Mutating a minibinder against RecX

The target is regulatory protein RecX from a Thermoleophilaceae bacterium.

Target sequence: MPSPDANQRALELAYRTLSTRDRTVAEVRALLERKGVGLEAIDHAVVELTAARFLDDERFARLFTEDKRGIERWGSQRIERDLHRRGVPDHLIEAALAVTDRDDELATAMGLLSAKLPSCGSDRDRDRAWRLLVRKGYEPELAYEAVREHGRRAQPT

Starting binder sequence: SAEERAKRRRIRKLMLELFYAAAILEGVLRKLAAGPHSPEAEERRRRAEELIREVKELYRQLKRGGLTEEQERLIQERLRRVREI

Predicted starting complex, target first:
């Protein structure tokens, strides 16, 4: 069993990093390992902080996804990659992304095009629009559909 | 709403501070129990025991929801006393 002093040190270090920003469980574990905290004290801190809801990867994934879609207008592929890199379990990533269906994601992509590339008549404009969406993390097929639909709304007469 | 999200974040931050303050006070009590007796140590023990009870009650109040200006003032005052102990 880890000593009470080791457990308190683990909680102190975790408190300090959680006070600055939200963290995933994996991020807290990695920080504590870097600080030389033993595995048993790390496990104890993670259990306590999770029971008290200060660590919550489901909440992290949900809020991260909402933020990146709403403010940054990221596509699902970019959101998934970043959540995975931050150590969120795959099933929680899938759950967070599933909240938005394909029509909603298409509408978000089209909103980005309207804001950034309002005129979209030439093949060069459409290629530029598609590349922007792919860079933002939209699936290439969905990006193609968004560019096509964006051009349809701007049809010349 | 943005106002409701900010309020929830502030409550969570205050709860984290109270959670950690309780851990500090538990450490102080363990150290005093292992150390020598003195009038100064006994007074410090009494203050730590009173503070940990008050900190835990404020934590439970926040867990039930809501945050009033009076609660926030009490929390800040108790956290100050923890830092001074």
């Amino acid at each position: 069993m880890p000593s009470p002093d080791a457990n308190q040190r683990a909680l102190e270090l975790a408190y300090r990093t959680l006070s600055t920003r939200d963290r995933t469980v994996a991020e807290v574990r990695a920080l504590l390992e870097r600080k030389g905290v033993g595995l048993e004290a790390i496990d104890h801190a993670v259990v306590e902080l999770t029971a008290a809801r200060f660590l919550d990867d489901e909440r992290f994934a949900r809020l991260f996804t909402e933020d990146k879609r709403g403010i940054e207008r990221w596509g699902s592929q970019r959101i998934e990659r970043d959540l995975h890199r931050r150590g969120v379990p795959d099933h929680l990533i899938e759950a967070a992304l599933a909240v938005t269906d394909r029509d909603d994601e298409l509408a978000t992509a089209m909103g980005l095009l309207s804001a950034k590339l309002p005129s979209c008549g030439s093949d060069r404009d459409r290629d530029r629009a598609w590349r922007l969406l792919v860079r933002k993390g939209y699936e290439p097929e969905l990006a193609y559909e968004a560019v096509r639909e964006h051009g349809r709304r701007a049809q010349p007469t | 709403s943005a106002e409701e999200r900010a309020k929830r974040r502030r409550i969570r931050k205050l709860m984290l501070e109270l959670f950690y303050a309780a851990a500090i006070l538990e450490g102080v009590l363990r150290k005093l129990a292992a150390g020598p007796h003195s009038p100064e140590a006994e007074e410090r023990r009494r203050r730590a025991e009173e503070l940990i009870r008050e900190v835990k009650e404020l934590y439970r109040q926040l867990k039930r929801g809501g945050l009033t200006e009076e609660q926030e003032r009490l929390i800040q005052e108790r956290l100050r006393r923890v830092r001074e102990i």

All structures and changes in binding described here are computational predictions, with no laboratory measurement behind them.

1. The first variant carries G27Y, in the binder's first helix, where glycine makes no consistent contact with the target. The modelled interface deteriorates, and the starting design remains the parent sequence. The variant cannot be placed reliably on RecX, so its contacts are unknown. One possibility is that a tyrosine ring needs more room than this position offers.

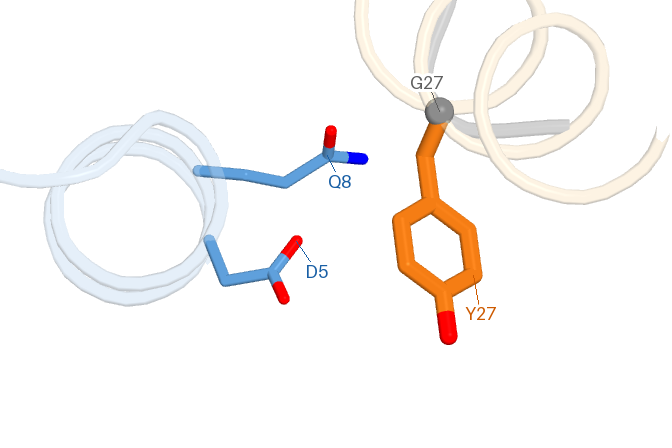
G27Y laid onto the parent's pose near target D5 and Q8, with the old side chain in gray, the new one in orange and target residues in blue. Each close-up shows one of several predicted models, with close polar atoms joined by dashes; some don't hold up in repeat predictions, and the text doesn't count them.

2. R64E reverses a charge in the binder's second helix, at an arginine with no lasting hold on the target. The modelled interface improves, and the variant becomes the parent sequence. The glutamate also stays clear of RecX, so contacts do not explain the gain. Reducing the excess positive charge of this arginine-rich binder may help indirectly.

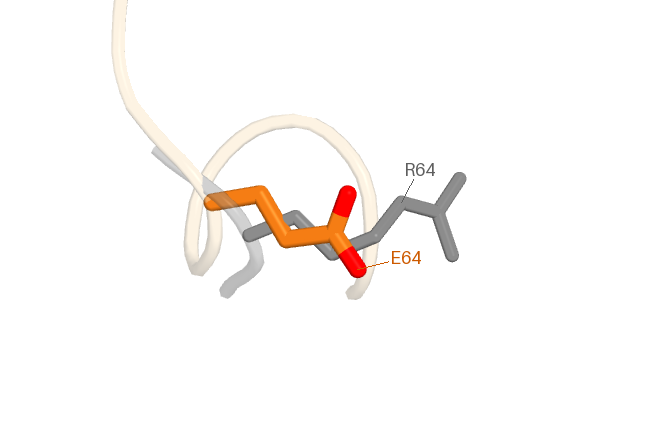
R64E, with no target residue close enough to show.

3. Near the end of the first helix, K31H replaces a lysine that only grazes target D5. The modelled interface is essentially unchanged, and the parent keeps K31. Histidine makes no regular contact with the target, which suggests that the lysine's brush with D5 contributes little.

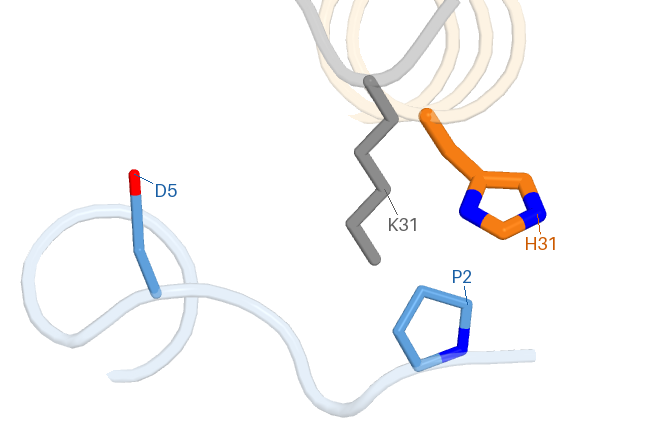
K31H beside target P2 and D5.

4. A23V enlarges a first-helix alanine that lightly touches target Q8 and L11. This improves the modelled interface, and V23 is carried forward. Valine rests against both residues, and binder R30 gains a hydrogen bond to target Q8. The added methyl groups probably fill space that alanine leaves open, giving the target's leucine a nonpolar partner.

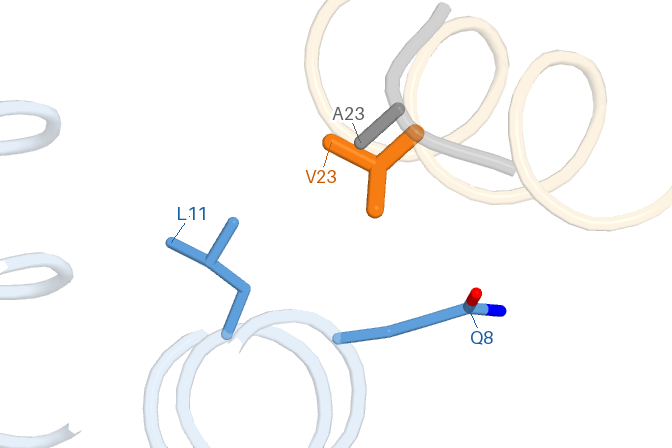
A23V with target Q8 and L11.

5. In the third helix, R83E changes an arginine that has no consistent target contact. The modelled interface improves, so E83 joins the parent sequence. The glutamate does not engage RecX either, and binder R12 loses a salt bridge with target D22. These contacts cannot account for the result, though overall charge may matter, as proposed for R64E.

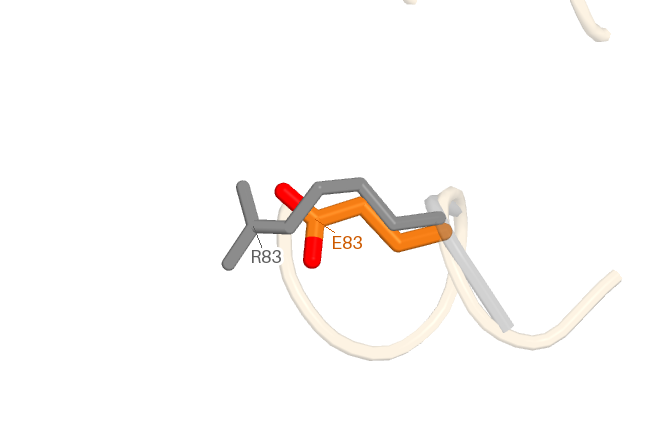
R83E, with no target residue within drawing range.

6. G27Q alters the first-helix glycine, which in the current parent just reaches target Q8. The modelled interface deteriorates, and G27 stays. Glutamine lies against Q8 and hydrogen-bonds to it, and the bridge from binder R12 to target D22 returns. However, binder F19, V23 and R30 lose contact with target L11, Q8 and P4, respectively. Together with G27Y, this suggests that a large side chain here keeps the helix from settling closely. A new hydrogen bond can cost more in neighboring packing than it repays.

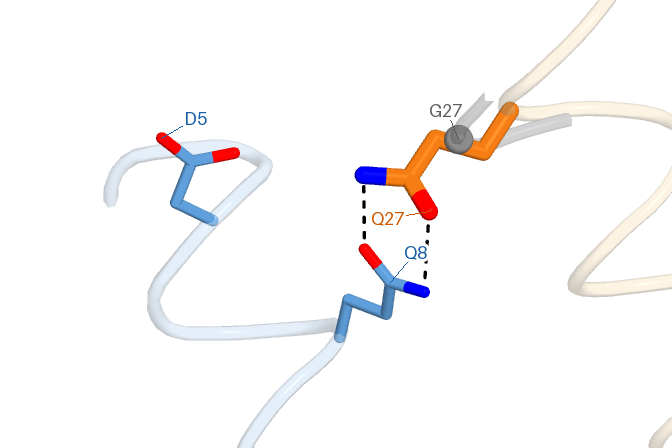
G27Q next to target D5 and Q8.

7. L16Y replaces a first-helix leucine nestled among target Y15, L18 and F54. The modelled interface deteriorates sharply, and the parent retains leucine. No dependable bound arrangement emerges, leaving no contacts to interpret. Tyrosine's polar hydroxyl may be hard to accommodate in this largely hydrophobic patch.

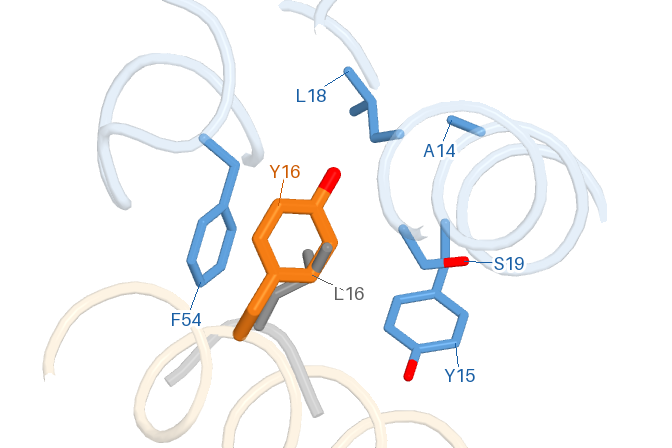
L16Y among target A14, Y15, L18, S19 and F54.

8. This variant combines E17D and Y20M in the first helix. Binder E17 only skims target Y15, while binder Y20 leans on target E12 and Y15. The modelled interface improves, and both mutations enter the parent sequence. The shorter D17 hydrogen-bonds to Y15, M20 reaches target L11 as well as E12 and Y15, and binder K13 now meets target S19. Aspartate may position its carboxylate better, and flexible methionine may follow the surface better than a rigid ring, but their effects cannot be separated.

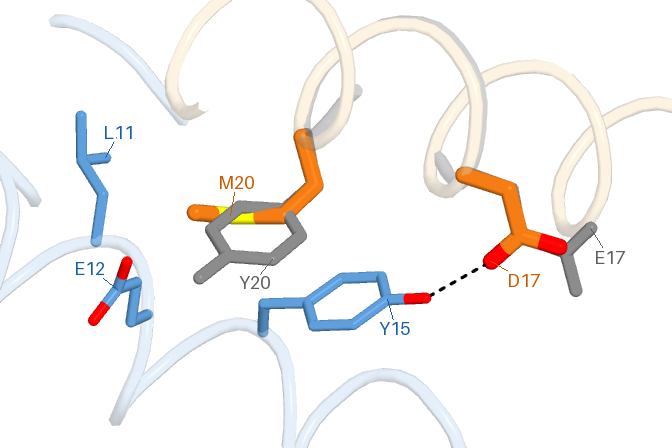
E17D and Y20M facing target L11, E12 and Y15.

9. L16Y is now tested in the updated parent, where the leucine contacts target Y15, L18, S19 and F54. Again the modelled interface deteriorates steeply, and L16 is kept. This time the contacts can be read: tyrosine hydrogen-bonds to the backbone of target Y15 and touches Y15, L18, L49 and F54. Meanwhile, binder F19 loses target L11 and L49, and binder K13 loses target S19. Accommodating the hydroxyl seems to come at the expense of the surrounding hydrophobic fit.

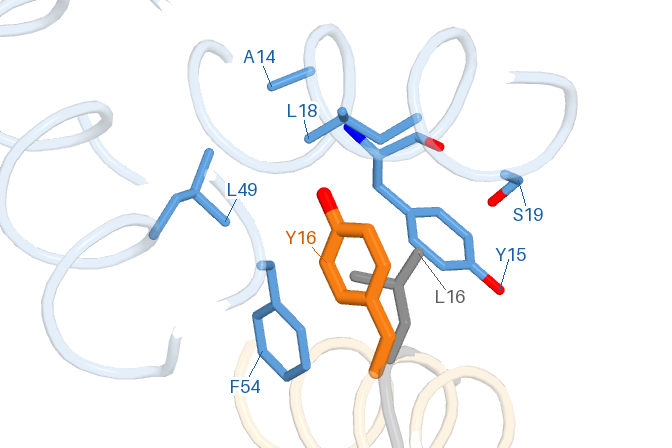
L16Y surrounded by target A14, Y15, L18, S19, L49 and F54.

10. L16I swaps the same leucine, set against target Y15, L18, S19 and F54, for its isomer. A large deterioration of the modelled interface follows, and the parent is unchanged. Isoleucine keeps Y15, L18 and F54, and binder R12 gains a hydrogen bond to the target F54 backbone. Yet S19 slips away from both I16 and binder K13, and binder F19 again loses target L11. Isoleucine branches closer to the backbone than leucine, so shape probably matters here as well as hydrophobicity.

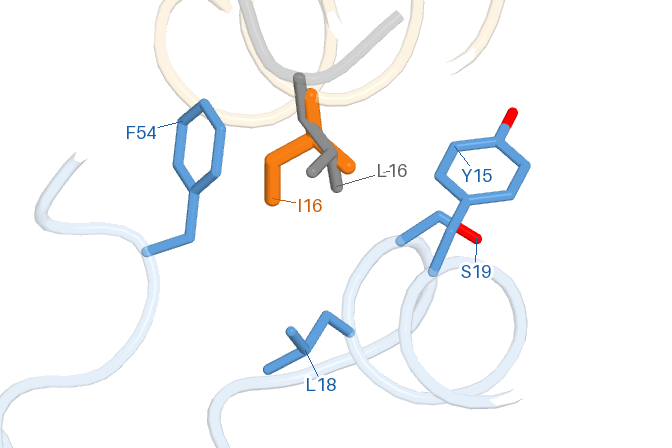
L16I with target Y15, L18, S19 and F54.

11. R8E and I24R are made together in the first helix. Binder R8 has no stable target contact, and I24 sits at the fringe of target Q8 and E12. The modelled interface improves, and the pair is adopted. R24 lies along target E12 and forms a salt bridge with it. E8 stays off the target, but nearby binder R5 now touches target L63 and forms a salt bridge with target D67. Better charge pairing is a plausible reason, although neither mutation is tested alone.

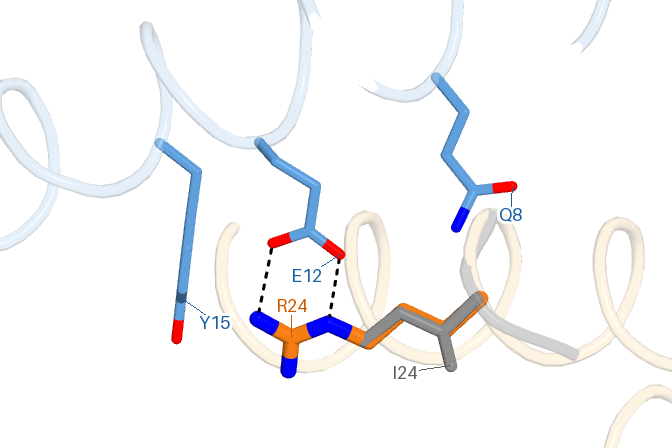
I24R near target Q8, E12 and Y15.

12. The next variant pairs R12Q with D17W. Binder R12 lies against target R59 despite their like charges, and D17 touches and hydrogen-bonds to target Y15. The modelled interface deteriorates substantially, so neither mutation is kept. Q12 only brushes target R53, F54 and R59, while W17 contacts Y15 without the hydrogen bond. Binder R5 also loses target L63, and binder K13 loses target S19. Any relief of charge repulsion appears outweighed by lost contacts, though either mutation could be responsible.

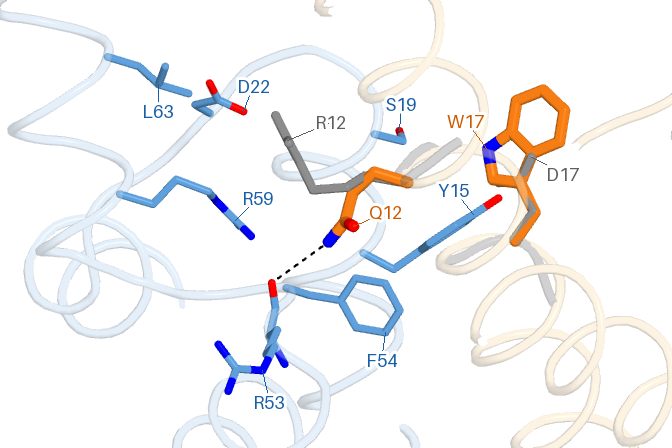
R12Q and D17W with target Y15, S19, D22, R53, F54, R59 and L63.

13. R12P changes only that first-helix arginine, the neighbor of target R59. The modelled interface deteriorates, and R12 remains. Proline makes no persistent contact, and the binder shifts on the target. Binder R5 loses target L63 and D67, and binder D17 loses its hydrogen bond to target Y15. Binder F19 and M20 pick up target Y15 and R16, respectively, but binder R24 ends up near the like-charged R16. Losing arginine's reach may matter, as in the previous variant, and proline, which lacks a backbone NH, probably also disturbs the helix.

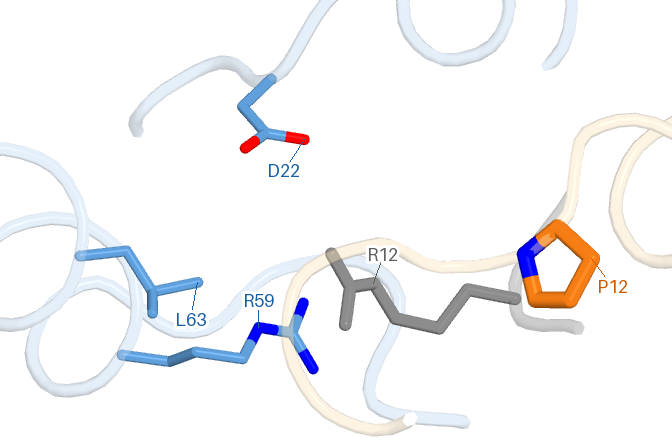
R12P near target D22, R59 and L63.

14. L16F puts an aromatic ring in place of the leucine that contacts target Y15, L18, S19 and F54. The modelled interface holds about level, and the parent keeps leucine. Phenylalanine touches Y15, L18, L49 and F54. Binder K13 loses target S19 here too, so that loss alone is unlikely to explain the earlier results at position 16. Binder F19, however, keeps target L11. The site evidently has room for a ring, which points to tyrosine's hydroxyl and isoleucine's branching as the likely problems.

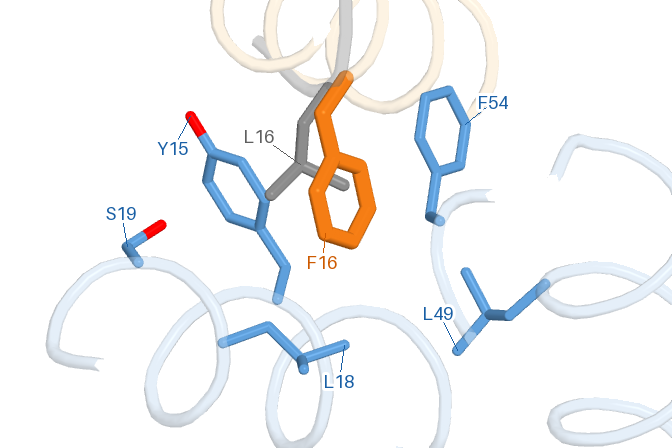
L16F among target Y15, L18, S19, L49 and F54.

15. F19W enlarges a first-helix aromatic residue that rests on target L11 and F54. There is little change in the modelled interface, and F19 stays. Tryptophan keeps both partners and extends to target E48, L49 and A52, while binder R5 loses target L63. The site seems to tolerate a larger ring, but touching more of the target brings no clear predicted benefit.

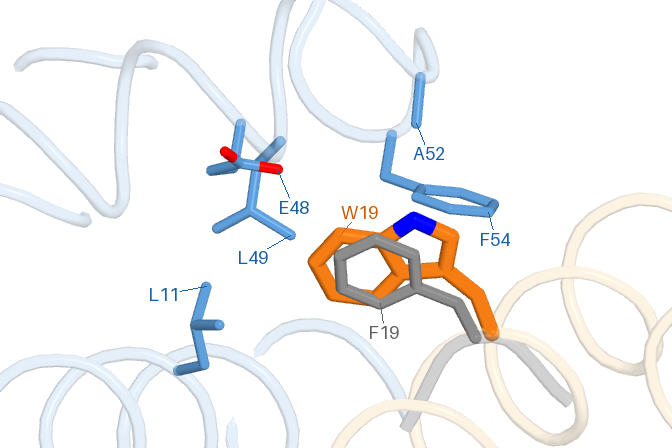
F19W with target L11, E48, L49, A52 and F54.

The best design overall is the parent established in variant 11, carrying R8E, E17D, Y20M, A23V, I24R, R64E and R83E. Its modelled interface is greatly improved over the start and is predicted with confidence.

Final binder sequence: SAEERAKERRIRKLMLDLFMAAVRLEGVLRKLAAGPHSPEAEERRRRAEELIREVKELYRQLKEGGLTEEQERLIQERLRRVEEI

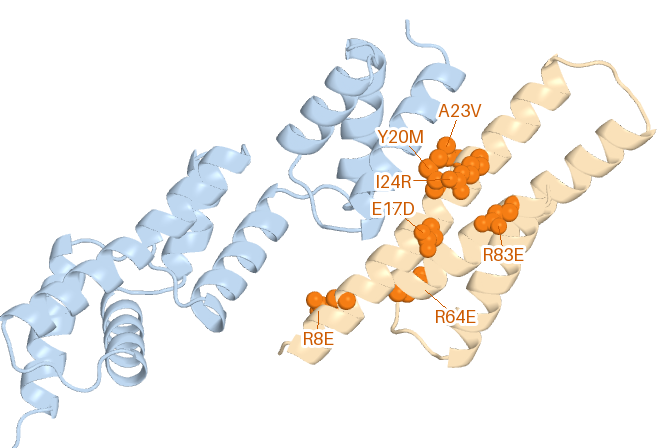
The final complex, with the target in pale blue, the binder in pale orange and side chains that differ from the start as orange spheres.

The predictions favor a binder whose first helix lays nonpolar side chains across target L11, Y15, L18 and F54. Binder M15, L16, F19, M20 and V23 form this core, with binder Y59 also touching F54 from the second helix. Position 16 is demanding, accepting leucine or phenylalanine but not tyrosine or isoleucine. Position 19 takes phenylalanine or tryptophan, and position 23 prefers valine to alanine.

Around the core, the favored design pairs binder R5 with target D67, R24 with target E12, R30 with target D5 and Q8, and D17 with target Y15, although none of these pairings is tested in isolation. The predictions also favor keeping arginine at binder position 12 and placing glutamate at the non-contacting positions 64 and 83. They disfavor proline at 12, large side chains in place of G27, and new hydrogen bonds that come at the cost of hydrophobic packing.